A designed minibinder against a Gloeobacterales transcriptional regulator

The target is a transcriptional regulator from Gloeobacterales, and the sequence shown may be only one domain of it. The binder is a 73-residue minibinder built from three helices. All structures and binding effects described here are computed; none has been measured in an experiment.

Target sequence: MPFPRSRSRPPKLRLPLVLNREECEVLGCALEQAIAEAAPGSDELALLYTLLRKTERIGRKFADEATRWGTDDLGDD

Starting binder sequence: SEEEEEEIEEMFEEAIEMAEEQGGEESSETVEFFRAMLILFRRMPKKGNPELLRKVLRVLKRILYRFLEELLQ

The site on the target combines a loop, P10 to L19, with helical residues between E22 and K54. Much of it is greasy: L13, L15, L17 and L19 in the loop, and V26, L27, A30, L31, L47 and L51 on the helices. Charge surrounds these residues, acidic at E22, E23, E37 and E44, basic at K12, R14 and K54. The binder meets this surface mainly with its second and third helices. Each variant below is compared with the working design, meaning the best design up to that point.

The first variant is A36G + R58K. In the starting design, binder A36 on helix 2 rests against target L47 and L51, while R58 on helix 3 forms a salt bridge with target E22. The variant is predicted to bind less tightly than the working design, which stays unchanged. G36 keeps only light contact with L47, L48 and L51, and K58 has no lasting partner. The likely reason is lost side-chain contact at one or both positions; the pair cannot be separated.

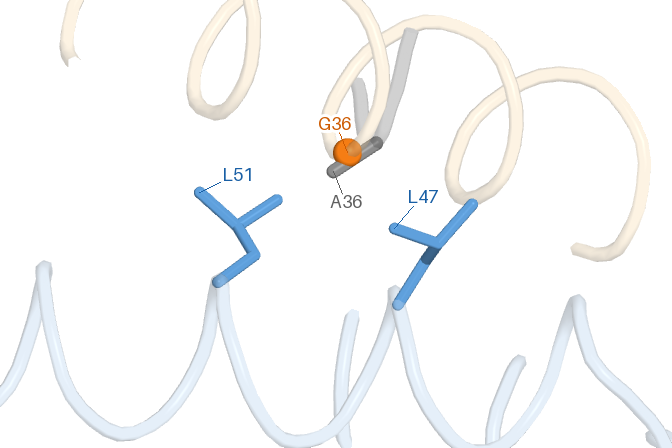
Close-up of A36G, with the old side chain in gray, the new one in orange and target residues L47 and L51 in blue. Dashes in these pictures mark polar contacts in a single prediction; the description keeps to bonds found in a majority of the models.

R62L + F67Y changes two helix 3 residues. R62 pairs with target E22 and E23, and F67 lies against P16. Here the two substitutions together lower predicted binding, and neither is kept. L62 only grazes E23 and Y67 makes no stable contact, although F33 gains contact with K54. An uncharged leucine cannot replace arginine's attraction to two acids, which probably contributes, but the share due to F67Y is unknown.

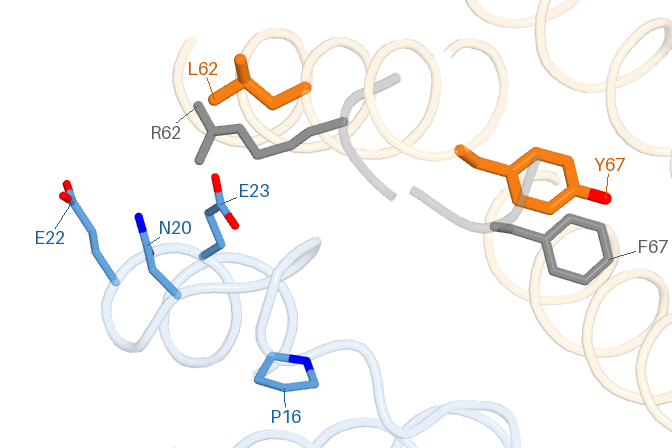
Close-up of R62L + F67Y, with target residues P16, N20, E22 and E23.

M37I + L52Y alters one residue on each of the two main helices. M37 sits against target L51, and L52 against C29. As a result of the pair, predicted affinity decreases, and the working design stands. I37 touches L51 only lightly, and Y52 makes slight contact with C29, A30 and Q33. Contacts from R43, P45 and V59 also disappear. Tyrosine is larger and more polar than leucine, so it may fit this greasy spot poorly, though M37I could share the blame.

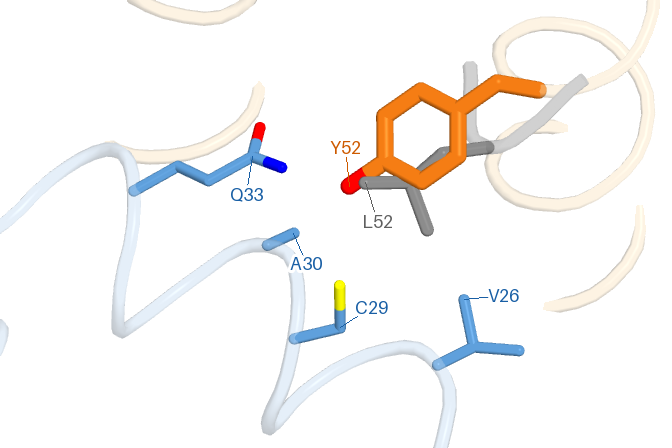
Close-up of L52Y, with target residues V26, C29, A30 and Q33.

L64A trims a helix 3 side chain that has no stable contact with the target. Its predicted effect on binding is null: the variant ranks about level with the working design, which is retained. A64 makes no stable contact either. The simplest inference is that this side chain plays little direct part in recognition.

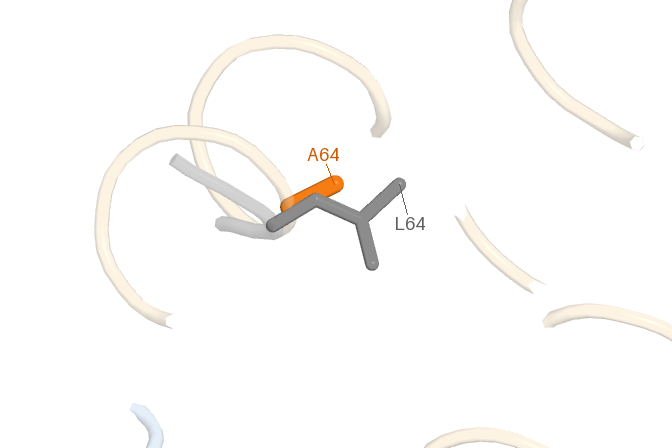
Close-up of L64A, where no target residue lies close enough to be drawn.

I63Y puts a large aromatic side chain on helix 3 where I63 rests against target L19. The variant is predicted to bind less tightly than the working design and is not carried forward. Y63 actually reaches more of the target, touching L15, L17 and L19 and hydrogen-bonding to the backbone of V18. Meanwhile V59 loses V26, and R66 loses its salt bridge with E23. Tyrosine's bulk may disturb these neighbors, but the contacts do not settle the matter.

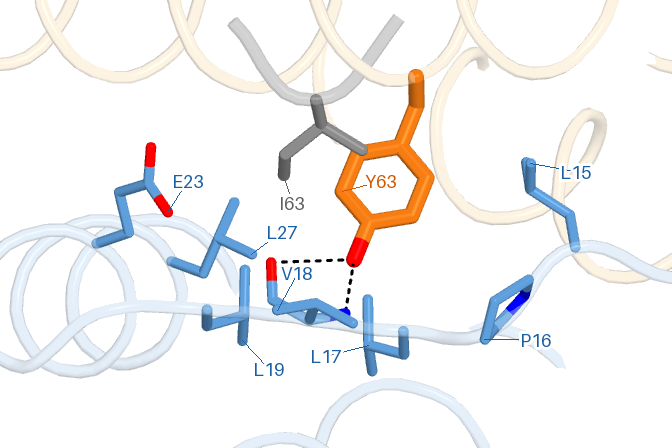
Close-up of I63Y, with target residues L15, P16, L17, V18, L19, E23 and L27.

R43P + R58A removes two arginines. R43, on helix 2, lies along target A34 and pairs with E44; R58 pairs with E22. Here the combination lowers predicted binding, and both arginines stay. Neither P43 nor A58 keeps a stable target contact. K47 gains a salt bridge with E37 and L52 reaches A30, but P45 loses Q33. Losing two positive charges that face acids is a plausible cause, with the two effects still entangled.

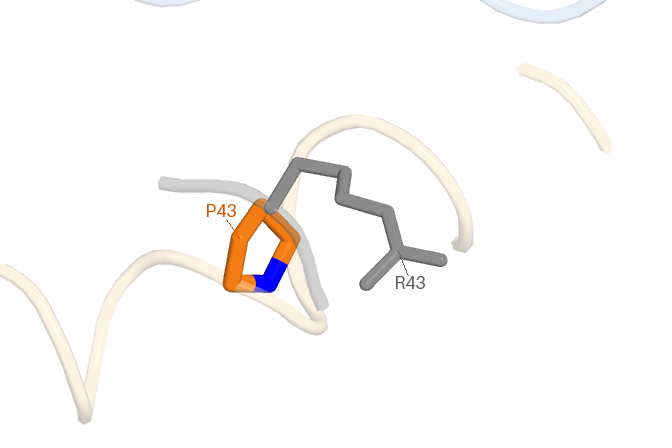
Close-up of R43P, with the old binder laid onto the new pose and no target residue close enough to be drawn.

L52N + L60R introduces polarity and charge on helix 3. L52 rests against target C29, and L60 makes light contact with L27. As a result, predicted affinity falls by a large margin, and the working design is kept. The model no longer places the binder reliably, so no new contacts can be read. Replacing two greasy side chains with polar ones probably weakens the hydrophobic contact here, but the pair does not show which change matters more.

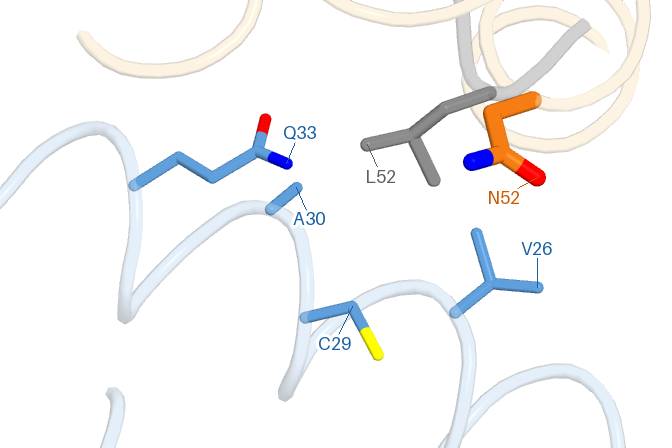
Close-up of L52N, with target residues V26, C29, A30 and Q33.

F33D + V59F changes both main helices. F33 contacts target L17 and L51, while V59 contacts E23, V26 and L27. The predicted effect on binding is favorable, so both substitutions enter the working design. D33 forms a salt bridge with K54, and F59 covers L19, E23 and L27. R62 gains a hydrogen bond to the backbone of V18, while R66 gives up E23 and moves against L15. Opposite charge at 33 and a larger greasy surface at 59 both fit the site, but the gain belongs to the pair.

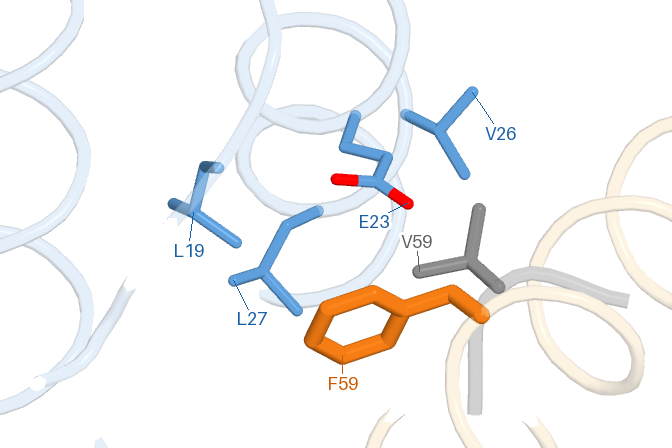
Close-up of V59F, with target residues L19, E23, V26 and L27.

R43F + E70M replaces two charged residues. R43 still contacts target A34 and pairs with E44, and E70 lies against L15. The variant is predicted to bind more tightly than the working design and becomes the new one. F43 spreads over A34, E37, A38 and E44, while M70 touches L13, R14 and L15. E26 also gains a salt bridge with K12, though R66 loses a hydrogen bond to the backbone of P16. Broader nonpolar contact is the likely benefit, with credit shared between the two.

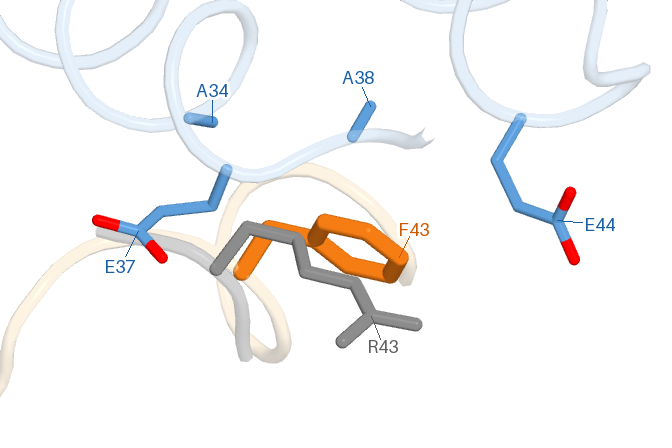
Close-up of R43F, with target residues A34, E37, A38 and E44.

F59I + L71V makes two helix 3 side chains smaller. F59 covers target L19, E23 and L27, and L71 touches L13. Here the two changes lower predicted binding, so F59 and L71 remain. I59 contacts E23, V26 and L27 but not L19, and V71 has no stable contact. Q22 also loses L13, and E26 loses its salt bridge with K12. Reduced greasy surface is a reasonable explanation, though not one that can be assigned to a single position.

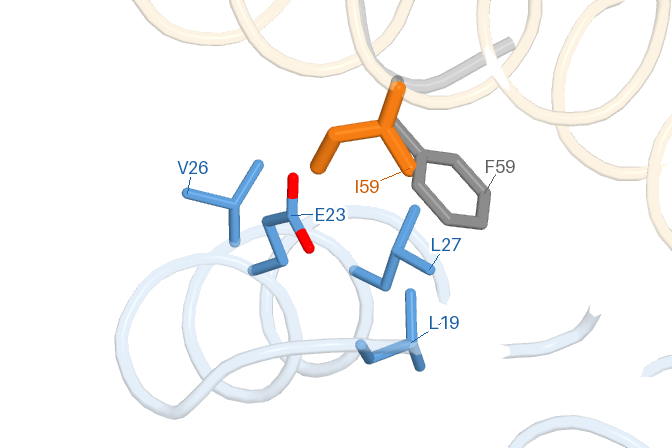
Close-up of F59I, with target residues L19, E23, V26 and L27.

R66I replaces a long, charged helix 3 side chain that lies against target L15. As a result, predicted affinity decreases, and R66 is retained. I66 makes only slight contact with L15, and the E26 salt bridge with K12 disappears. Isoleucine is shorter than arginine and carries no charge, so it probably cannot supply the same reach or polar bonding.

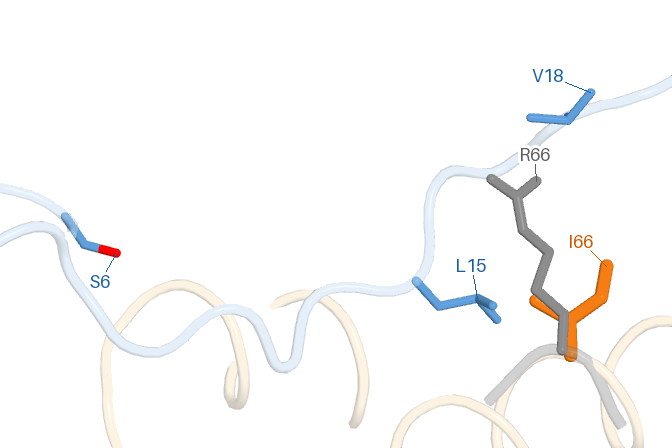
Close-up of R66I, with target residues S6, L15 and V18.

I63T returns to position 63, where isoleucine now only brushes target L15. The predicted effect is favorable, and T63 joins the working design. T63 itself still only brushes L15. Elsewhere, E32 gains a salt bridge with K54 and R66 a hydrogen bond to the backbone of P16, while E26 loses its salt bridge with K12 but stays in contact with it. Threonine is more polar than isoleucine and may suit this lightly covered spot, but its own contacts do not explain the gain.

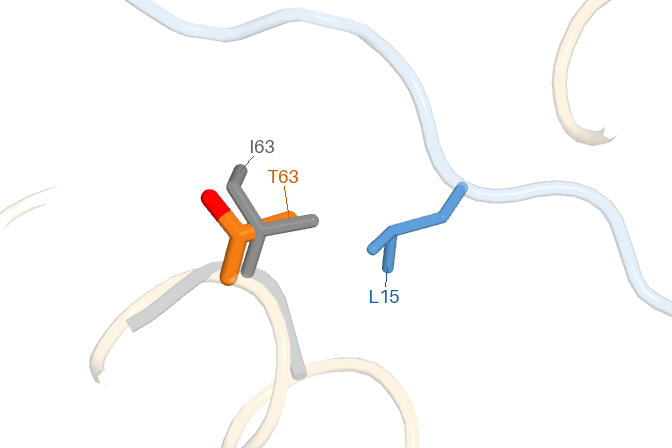
Close-up of I63T, with target residue L15.

E26D + S27G changes neighboring residues on helix 2. E26 lies against target K12, and S27 against L13. The variant is predicted to bind less tightly than the working design, which is unchanged. D26 remains on K12, but G27 has no stable contact. E29 gains a salt bridge with R14 as E32 loses the one with K54. Glycine removes a side chain and tends to loosen helices, a possible cause that this pair cannot isolate.

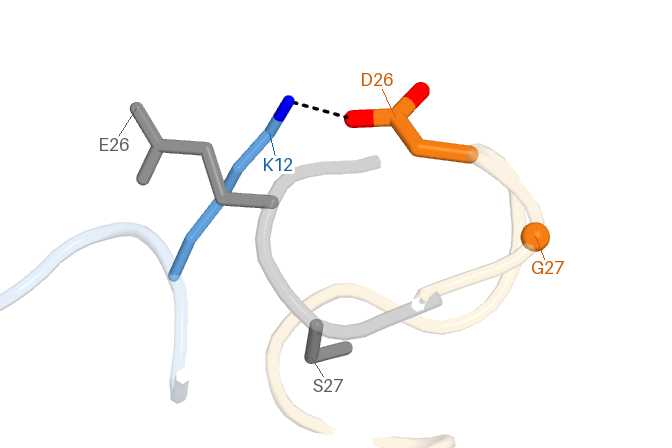
Close-up of E26D + S27G, with the old binder laid onto the new pose and target residue K12.

M18E + E32N changes helices 1 and 2. M18 brushes target L13; E32 contacts L47 and forms a salt bridge with K54. Here the pair lowers predicted binding and is set aside. E18 has no stable contact, while N32 keeps L47 but not the salt bridge. Asparagine is neutral and cannot provide that charge pairing, a likely factor, although M18E changes at the same time.

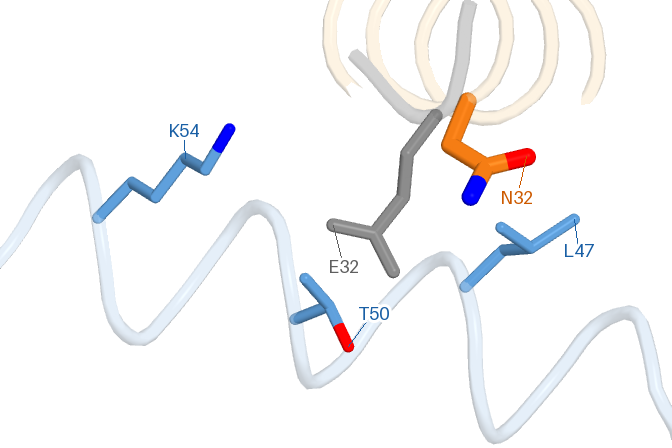
Close-up of E32N, with target residues L47, T50 and K54.

M18E + E26D combines two substitutions already seen in other pairs. M18 brushes target L13, and E26 lies against K12. As a result, predicted affinity holds about steady, and the working design stays as it is. E18 still brushes L13, while D26 shifts to slight contact with L13 and R14. Aspartate keeps the negative charge near a basic part of the loop, which may be why little changes.

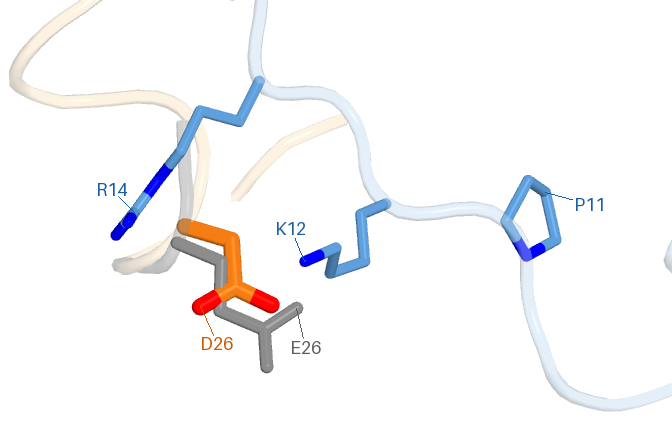
Close-up of E26D in the variant with M18E, with target residues P11, K12 and R14.

E26D + M44L keeps the acid at 26 and changes the loop after helix 2. E26 lies against target K12, and M44 against A30. The predicted effect is null, and neither substitution is adopted. D26 makes slight contact with P11 and R14, while L44 touches A30 and Q33. Both replacements preserve the character of the original side chain, which fits the small effect.

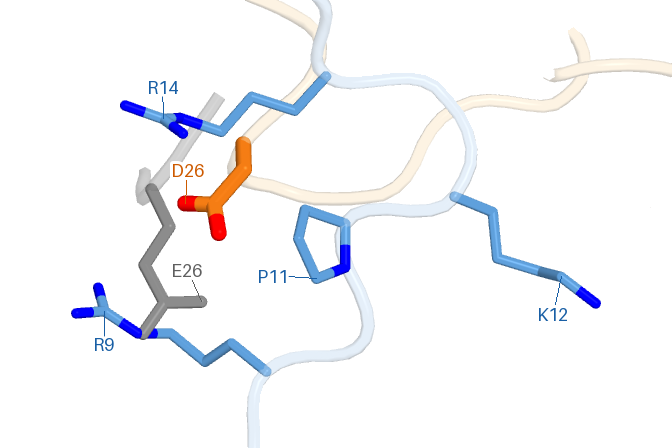
Close-up of E26D in the variant with M44L, with target residues R9, P11, K12 and R14.

L40P places proline within helix 2, where L40 rests against target A30 and L31. The variant is predicted to bind much less tightly than the working design, and L40 stays. P40 still touches A30 and L31, but the whole pose shifts. E26 loses K12, E29 loses its salt bridge with K54, and T30 loses its hydrogen bond to the backbone of L15. Proline commonly disrupts helices, so the damage probably comes from the helix rather than from lost contact at 40.

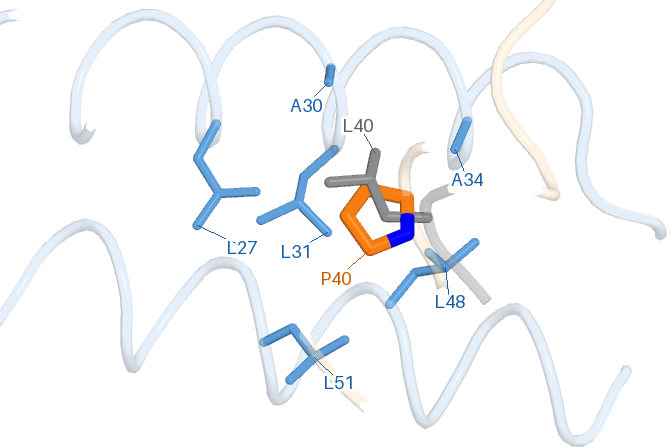
Close-up of L40P, with target residues L27, A30, L31, A34, L48 and L51.

The best design overall is therefore the one reached with I63T. It carries F33D, R43F, V59F, I63T and E70M, and it is predicted to bind far more tightly than the starting design.

Final binder sequence: SEEEEEEIEEMFEEAIEMAEEQGGEESSETVEDFRAMLILFRFMPKKGNPELLRKVLRFLKRTLYRFLEMLLQ

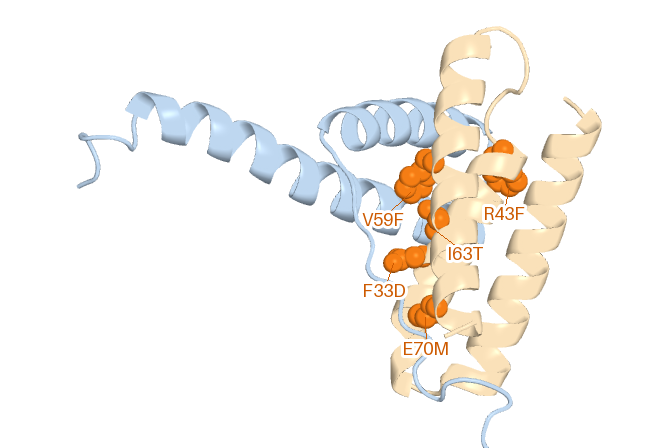
The whole final complex, with the target in pale blue, the binder in pale orange and the side chains that differ from the start as orange spheres.

The predictions favor a binder that matches greasy surface with greasy side chains and places charge where the target offers its opposite. On helix 2, L40 should stay a helix-compatible greasy residue over A30 and L31; proline there is strongly disfavored. Position 43 seems to suit a broad aromatic over A34 and A38, though phenylalanine was tested only alongside E70M. Acids at 29, 32 and 33 surround K54, and the losing pair containing E32N hints that the charge at 32 matters. At 26, aspartate appears tolerable in place of glutamate.

On helix 3, leucine at 52 sits among V26, C29 and A30, and both pairs that replaced it with a more polar residue fared worse. Phenylalanine at 59 appears in a winning pair, and isoleucine there in a losing one, so a large greasy side chain looks preferable. Arginine at 66 is better supported, because isoleucine was tested alone. Arginine at 62 suits E23, with the evidence again from a pair. Position 63 favors small threonine over isoleucine and gives no support for bulky tyrosine, while position 64 tolerates trimming. Near L13, methionine at 70 and leucine at 71 fit the greasy loop. The main things to avoid are helix breakers, polar replacements in the greasy center, and the loss of charges that face opposite charges. New contacts alone are not enough: I63Y gains several and is still predicted to bind less tightly.